# Notebook: changes to a minibinder against a Betaproteobacteria 3'-5' exoribonuclease domain-containing protein

Target, the 3'-5' exoribonuclease domain-containing protein from Betaproteobacteria (possibly one domain of it): MSSIASTRYWFDTEFDERGPDIQLISIGIVAEDGRTYHAASADYDDSGANDWLRAHVLPPLATLERKSRARIRQEVLTFLDPAPSEIWAYFGEYDWIVLRQLIGHMLDWPAGWPLSHMNLEQLRLHLGGPALPPHCGTVHNALDDALWCREAWQHLTRRGTACS

Starting binder, a 67-residue minibinder: GLSEEEKLEKLASMSDDEVRAFLKKNGIPPVALLFVRMFKANPEAYGSEDPPFKKLPIVISRVIEFI

Modelled complex:
Amino acid sequence: MSSIASTRYWFDTEFDERGPDIQLISIGIVAEDGRTYHAASADYDDSGANDWLRAHVLPPLATLERKSRARIRQEVLTFLDPAPSEIWAYFGEYDWIVLRQLIGHMLDWPAGWPLSHMNLEQLRLHLGGPALPPHCGTVHNALDDALWCREAWQHLTRRGTACS
Amino acid sequence: GLSEEEKLEKLASMSDDEVRAFLKKNGIPPVALLFVRMFKANPEAYGSEDPPFKKLPIVISRVIEFI
Repeated sequence: MSSIASTRYWFDTEFDERGPDIQLISIGIVAEDGRTYHAASADYDDSGANDWLRAHVLPPLATLERKSRARIRQEVLTFLDPAPSEIWAYFGEYDWIVLRQLIGHMLDWPAGWPLSHMNLEQLRLHLGGPALPPHCGTVHNALDDALWCREAWQHLTRRGTACS
Repeated sequence: GLSEEEKLEKLASMSDDEVRAFLKKNGIPPVALLFVRMFKANPEAYGSEDPPFKKLPIVISRVIEFI
């Protein structure tokens, strides 16, 4: 039995942790085929941002169109259509929550899409903790971080997926 | 109040039970515990942009505001 062709995506978010309310600031997604998506949320209330976010996360957004969460949701659904086989993030515990909240209730998650993300740091540790390539883009630019995530994934899997 | 450095030191000195109670008291989701534990294991990495540590400040800078 042959499997359906794998369609992998790598993503990153920038977010503001406010307790139960984890607010999306921006999202970047890179597809295995090279397509990219990058958006900043117009619904993020940056008046509440702390000093750290203001210094490191908000400046990379200066050139991005701000879009409503509803528009970002629809564009992300379209970008990932018909279905991802794997959705990767680096230390993606928060990123996964933020993505799932963007799409909505658990029942709004499209049928057949992965119910778990693939955590790149867990893969790295499973492989013995090899060093990752340098980040040559703008750290905390969500698209550059996602592009780096794909590069790091390629580094980890290219010749070294076997533990022999 | 306490400086950022003093708050980071206080967070680093808390036991796991103290951290869990602190997060619960302040309504911070338990996923933050993973990042607090990563920070406590290597506090000197806070602020590093090296890939293993770059996510730390996004979470930790908010957590310490409750201290």

Every structure and every effect below was computed by a structure prediction model, the effects being read from its view of the interface, and no experiment has confirmed any of them.

## R62I

The R62I mutant was predicted to bind less strongly than the starting design. R62, on the binder's helix 4, formed a salt bridge with target D16, hydrogen-bonded to the backbone of G48 and packed against E17 and N50, though it also sat near the like-charged R18. With I62 the model gave no pose it could trust. Isoleucine cannot form those charged and polar contacts, which may have contributed. R62 stayed.

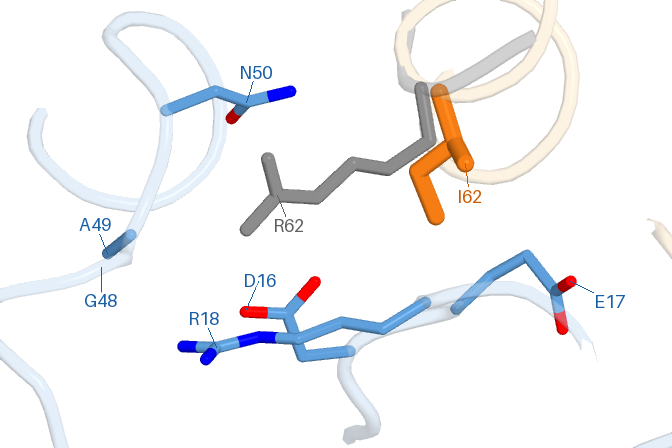
Close-up of R62I laid onto the earlier design's pose, with the old side chain in gray, the new one in orange and target residues including D16, E17, R18 and N50 in blue. In every panel, a dashed line is a polar contact in that particular model; the text follows the consensus of the predictions, so the two can differ.

## K54S

Entry note: the K54S mutant of this binder was predicted to bind the target more tightly than the best design so far. K54, on helix 4, had packed against target V139 and paired its charge with D145. S54 gave up that salt bridge and only skimmed V139 and H140. Around it, binder P52 and K55 now packed on Y90, and I58 reached E14 while letting go of H140. The shorter side chain may have allowed this closer packing nearby. S54 was carried forward.

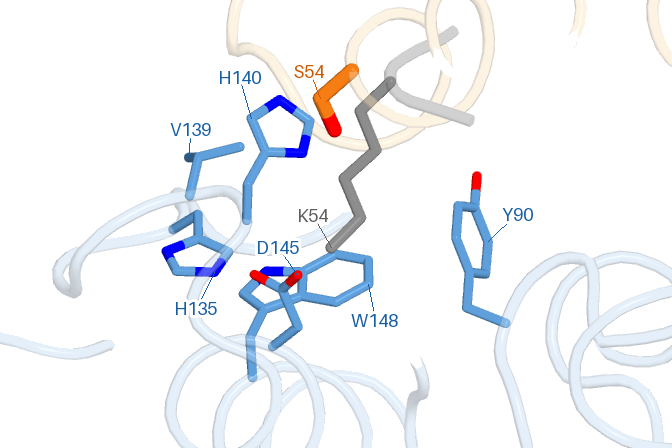
Close-up of K54S, with target residues Y90, V139, H140 and D145 among those drawn.

## R62D

For the R62D mutant, the predicted binding affinity declined sharply against the best design so far. The arginine still held its salt bridge with target D16, its hydrogen bond to the backbone of G48 and its packing on N50. D62 reversed the charge, and no reliable pose came back. A negative side chain facing D16 would be expected to repel it, a likely reason for the drop. R62 was kept.

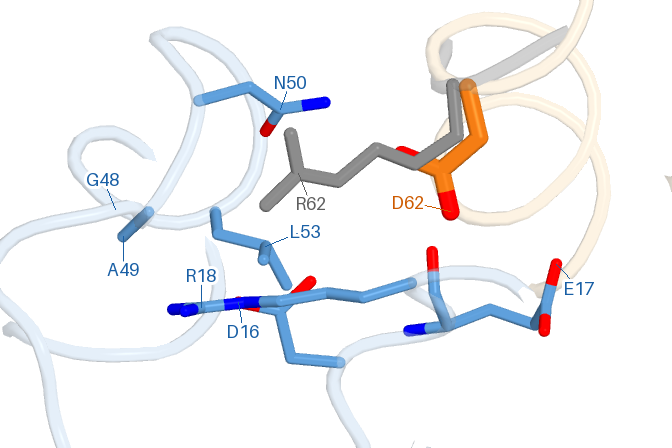
Close-up of R62D laid onto the earlier design's pose, with target residues D16, E17, R18 and N50 among those drawn.

## F35V/K55L

In terms of binding the target, F35V/K55L presumably made the binder far inferior to the best design so far. F35, on helix 3, had packed on target Y94. K55, on helix 4, had salt bridges with D12 and D95 and packed on Y90. Neither new side chain was placed with confidence. Leucine cannot pair with the two aspartates, and valine is smaller than phenylalanine and not aromatic. Either loss might matter, but the pair was made together, so the blame cannot be divided. Both changes were dropped.

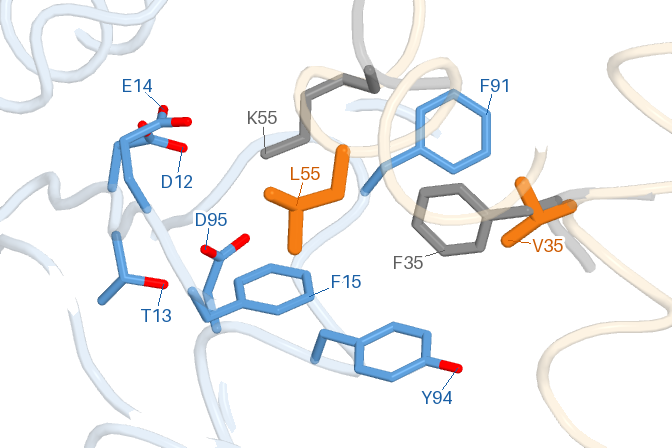
Close-up of F35V and K55L laid onto the earlier design's pose, with target residues D12, F15, Y94 and D95 among those drawn.

## I58W

The I58W mutant was predicted to bind much less strongly than the best design so far. I58, on helix 4, had packed among target E14, F15 and W52. The model could not settle on a pose with W58. Tryptophan is also hydrophobic but far bulkier, so a lack of room is a plausible cause. I58 remained.

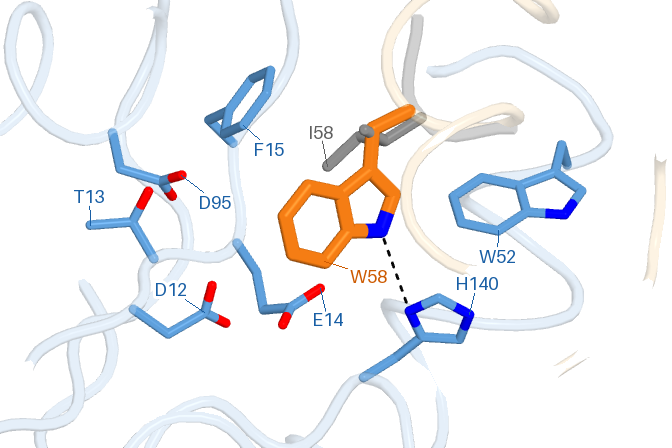
Close-up of I58W, with target residues E14, F15, W52 and H140 among those drawn.

## I58L

Entry note: the I58L mutant of this binder was predicted to bind the target about as tightly as the best design so far. L58 kept the isoleucine's packing on target F15 and W52, exchanging E14 for H140. Elsewhere, P51 touched H135, R62 packed on E17, and the backbone of S54 hydrogen-bonded to H140. Leucine and isoleucine are similar in size and greasiness, which fits the near tie. With no gain to keep, I58 stayed.

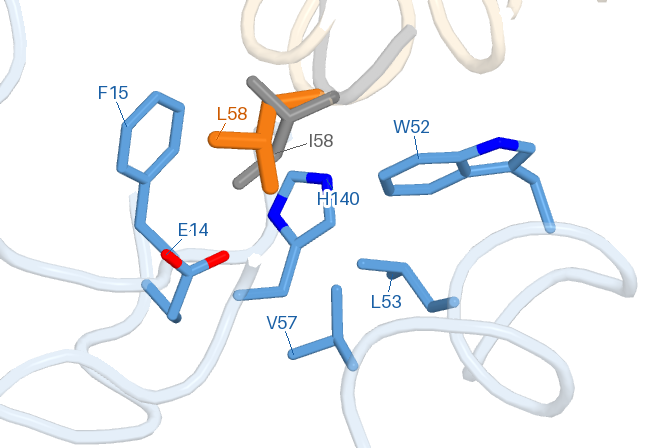
Close-up of I58L, with target residues E14, F15, W52 and H140 among those drawn.

## A32R

For the A32R mutant, the predicted binding affinity declined against the best design so far. A32, on helix 3, had made only slight contact with target Y94. R32 came back without a dependable pose. A long, charged side chain may be hard to fit where a small one had just grazed the target. A32 was retained.

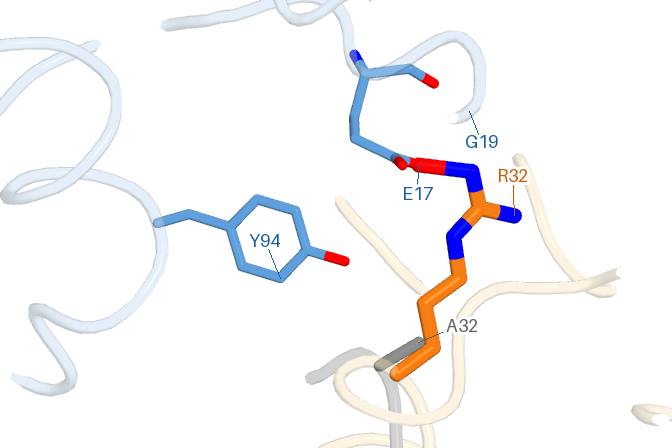
Close-up of A32R, with target residues E17, G19 and Y94 drawn.

## K55D

In terms of binding the target, K55D presumably made the binder far inferior to the best design so far. K55 had bridged to target D12 and D95 and packed on Y90. D55 placed a negative charge where the positive one had been, and the pose was lost. Repulsion from the two aspartates is the likely reason. K55 stayed.

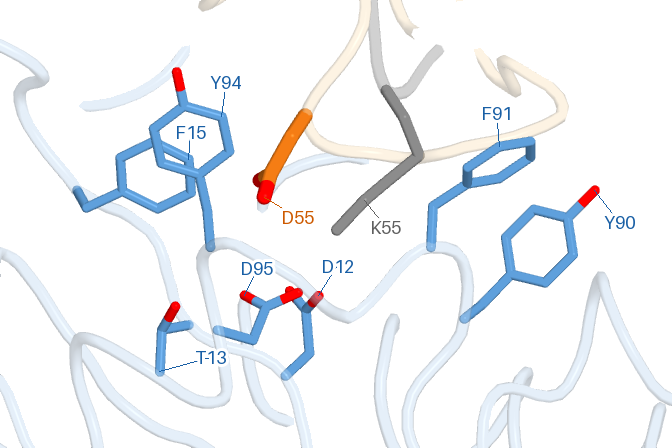
Close-up of K55D laid onto the earlier design's pose, with target residues D12, Y90, Y94 and D95 among those drawn.

## P29R

The P29R mutant was predicted to bind much more strongly than the best design so far. P29, in the loop before helix 3, had packed on target E17 and G19. R29 formed a salt bridge with E17, hydrogen-bonded to the backbone of P20 and packed on I22. A positive side chain opposite a glutamate suits the charge there, which may account for the gain. R29 was carried forward.

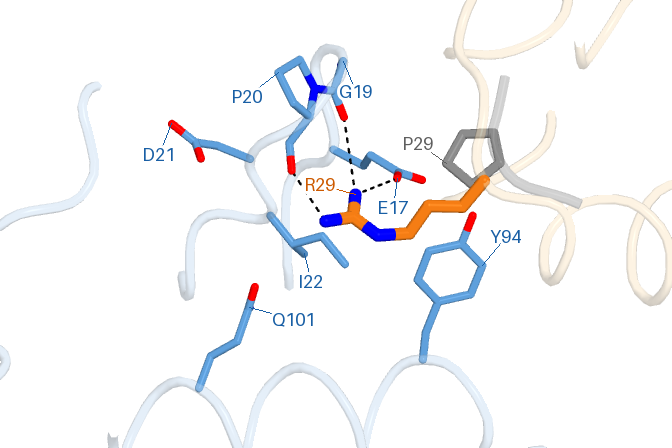
Close-up of P29R, with target residues E17, G19, P20 and I22 among those drawn.

## S61L

Entry note: the S61L mutant of this binder was predicted to bind the target less tightly than the best design so far. S61, on helix 4, had hydrogen-bonded to target N50 and packed on W52. L61 kept only W52. Binder E65 also lost its hydrogen bond to N50, R62 its packing there, and K55 its contact with Y90, while I58 gained L53. Leucine's nonpolar side chain cannot hydrogen-bond to N50, a probable cost. S61 was restored.

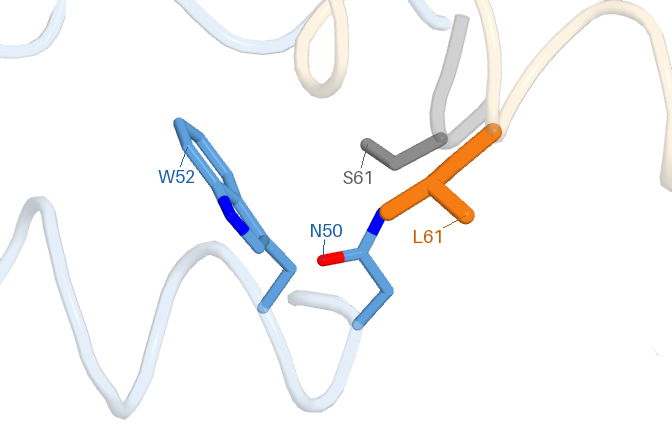
Close-up of S61L, with target residues N50 and W52 drawn.

## P57V/I58H

For the P57V/I58H mutant, the predicted binding affinity declined sharply against the best design so far. Both positions lie on helix 4. V57 still packed on target W52, as P57 had. H58 kept F15 and W52, added L53 and hydrogen-bonded to the backbone of F15, but lost E14. Binder P51 and K55 lost Y90, and V59 lost F15; F35 gained F91, and E65 packed on N50. Histidine is more polar than isoleucine and may suit this greasy patch less well, though the paired change leaves its share unknown. Neither was kept.

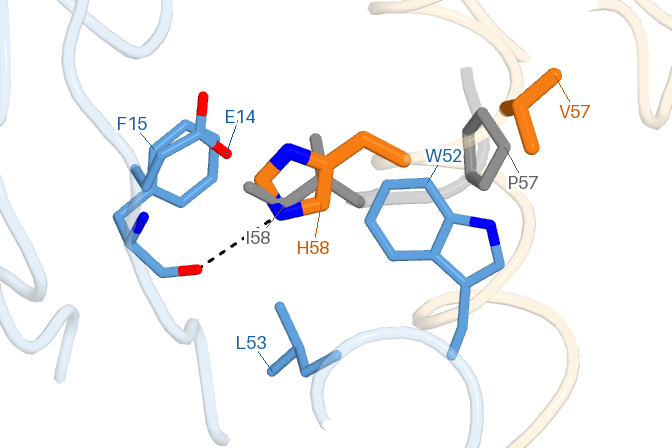
Close-up of P57V and I58H, with target residues E14, F15, W52 and L53 drawn.

## R29S/R62A

In terms of binding the target, R29S/R62A presumably made the binder superior to the best design so far. R29 gave up its salt bridge with target E17 and its contacts with P20 and I22. At S29, the backbone hydrogen-bonded to E17 and the residue packed on Y94. A62 lost the arginine's links to D16, G48, R18 and N50 but packed on E17. I28 gained E17, F35 gained F91 and I58 gained L53, while P52 lost its packing on Y90 and E65 its hydrogen bond to N50. Two small side chains may have let neighboring residues settle closer, but nothing separates their effects. Both were carried forward.

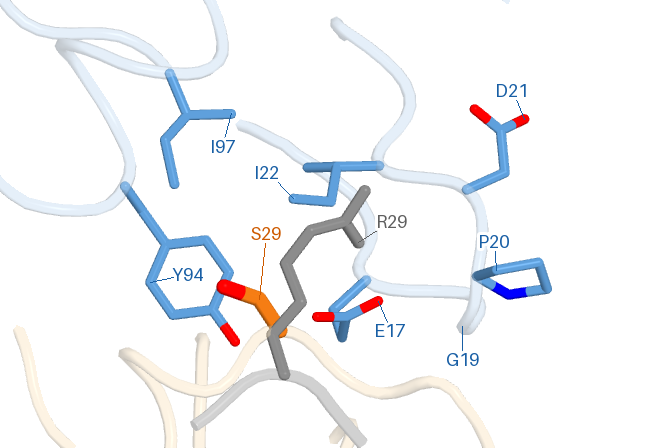
Close-up of R29S from the R29S/R62A mutant, with target residues E17, P20, I22 and Y94 among those drawn.

## A32Q/P57W

The A32Q/P57W mutant was predicted to bind much less strongly than the best design so far. A32 now packed on target Y94, and P57 on W52. Neither Q32 nor W57 was placed reliably. Both new side chains are larger, so crowding is possible at either site, and the pair cannot say which. Both changes were discarded.

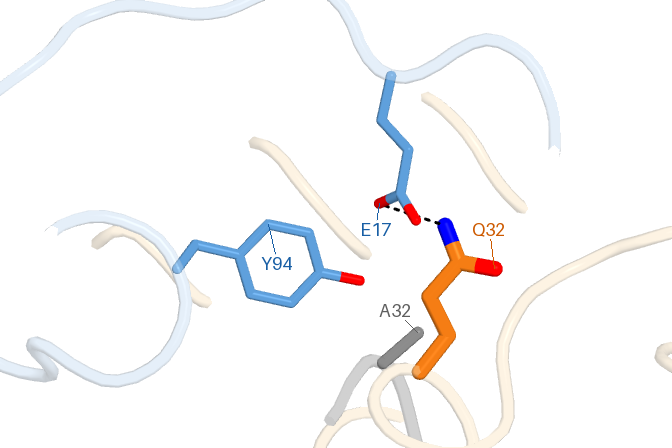
Close-up of A32Q from the A32Q/P57W mutant, with target residues E17 and Y94 drawn.

## A32V/V59M

Entry note: the A32V/V59M mutant of this binder was predicted to bind the target far less tightly than the best design so far. A32 had packed on target Y94, and V59, on helix 4, on both F15 and Y94. The model offered no trustworthy pose for V32 or M59. Both replacements stay nonpolar but are bulkier, so poor fit around Y94 is a reasonable guess, with the blame again unassigned. A32 and V59 stayed.

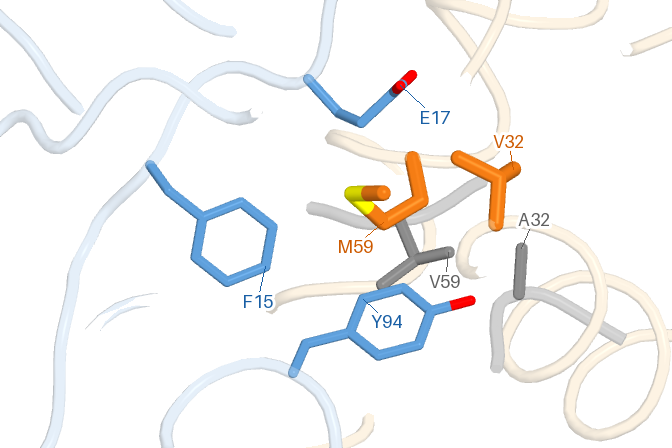
Close-up of A32V and V59M, with target residues F15, E17 and Y94 drawn.

## A62Q

For the A62Q mutant, the predicted binding affinity declined sharply against the best design so far. A62 had packed on target E17. Q62 came near D16, E17, R18, N50 and L53 but made only faint contact with each. P52 packed on Y90 again, while V31 on helix 3 lost I97. The longer polar side chain seems to have found no firm partner, although these contacts alone hardly explain so large a drop. A62 was kept.

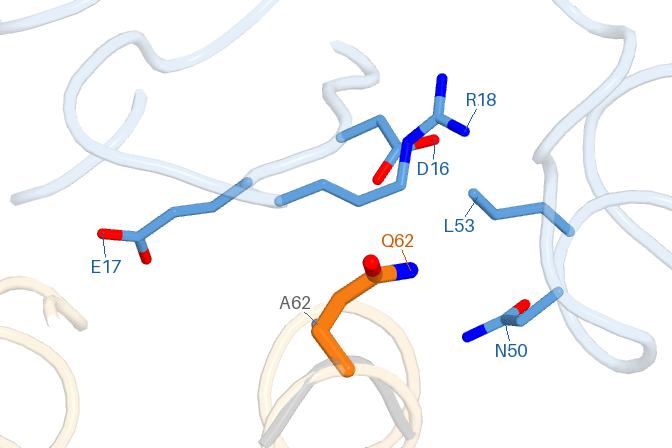
Close-up of A62Q, with target residues D16, E17, R18, N50 and L53 drawn.

## S61M

In terms of binding the target, S61M presumably made the binder far inferior to the best design so far. S61 had hydrogen-bonded to target N50 through both its side chain and its backbone, and packed on W52. M61 kept the W52 packing and lost both bonds. Methionine's nonpolar side chain is a poor substitute beside the polar N50, the likeliest reason. S61 stayed.

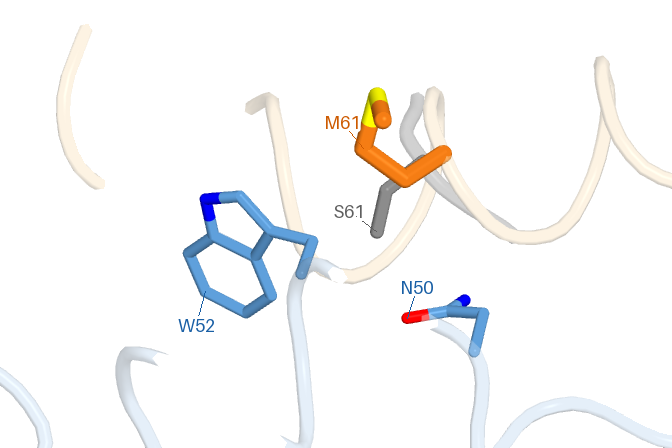
Close-up of S61M, with target residues N50 and W52 drawn.

## G27D

The G27D mutant was predicted to bind less strongly than the best design so far. G27, in the loop ahead of S29, had made faint contact with target G19 and P20. D27 packed on P20 instead. That is a small gain in contact, so the contacts do not explain the decline. G27 was retained.

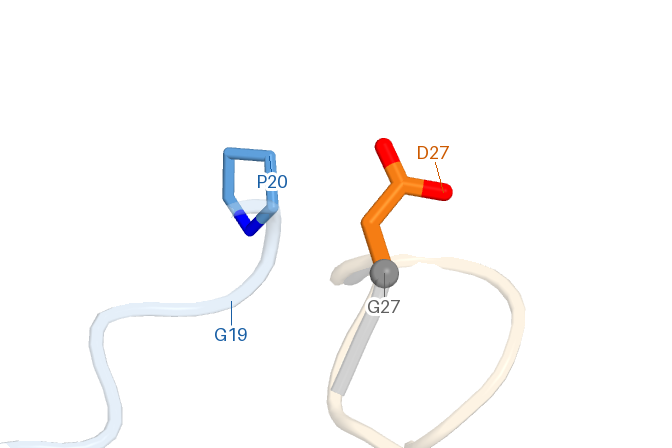
Close-up of G27D, with target residues G19 and P20 drawn.

## I58R

Entry note: the I58R mutant of this binder was predicted to bind the target less tightly than the best design so far. I58 had packed on target E14, F15, W52 and L53. R58 held on to F15 and W52, bridged to D12 and D95, and hydrogen-bonded to the backbone of T13. In exchange, K55 lost its salt bridge with D95, V59 lost F15 and V31 lost I97. The new charge pairing partly duplicated K55's role and cost nonpolar contact, which may explain the decline. I58 stayed.

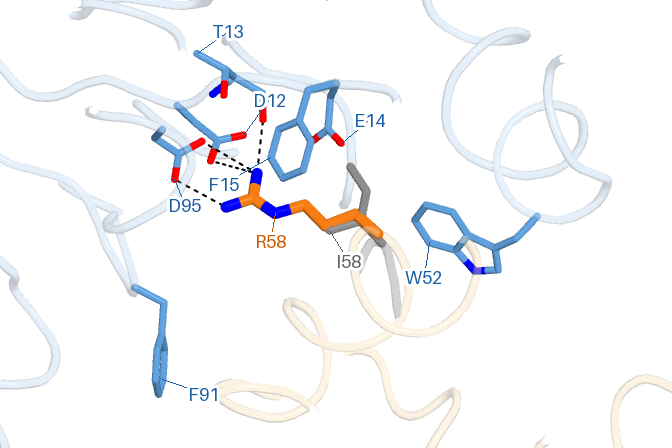
Close-up of I58R, with target residues D12, T13, F15, W52 and D95 among those drawn.

## The final design

The best design overall was the R29S/R62A mutant, which differs from the starting binder by P29S, K54S and R62A. It was predicted to bind far more strongly than the start, with a confidently modelled interface.

Final binder: GLSEEEKLEKLASMSDDEVRAFLKKNGISPVALLFVRMFKANPEAYGSEDPPFSKLPIVISAVIEFI

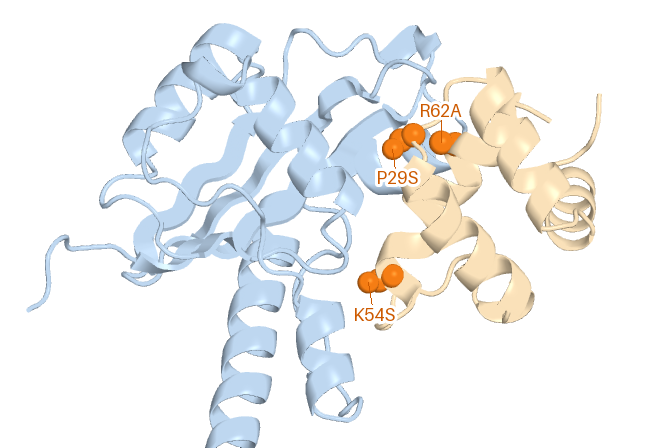
The whole final complex, with the target in pale blue, the binder in pale orange and the side chains that differ from the start as orange spheres.

## What this target wants from a binder

The predictions favor a nonpolar, medium-sized side chain at binder position 58, against target F15 and W52. Isoleucine and leucine were equivalent there; tryptophan and arginine were worse, and histidine fared badly alongside P57V.

Position 55 calls for a positive charge facing D12 and D95. Aspartate there was strongly disfavored, and leucine fared badly in a paired change. Position 61 wants a small polar residue: serine bonds to N50 while touching W52, and leucine and methionine keep only the second contact.

Near E17, the predictions allow two solutions at position 29. Arginine improved on proline, perhaps through charge; serine did better still, but only together with R62A. Alanine at 62 likewise has support only in that pairing, while isoleucine and aspartate were disfavored in place of the original arginine, and glutamine in place of the alanine. At position 54, serine was favored over lysine despite a lost salt bridge.

On helix 3, alanine at 32 is the safest choice beside Y94: arginine was worse alone, and glutamine and valine fared badly in pairs. F35, P57 and V59 also line the interface, but were changed only in company, so their separate worth is unsettled. V31, L34 and M38 add packing on E93, Y94, I97 and F91 and were never varied.

What to avoid, then, is negative charge facing D12, D95 or D16, bulk at positions 32 and 58, and purely nonpolar side chains beside N50. Extra contacts are no guarantee either: D27 and R58 both gained some and were still predicted to bind less well.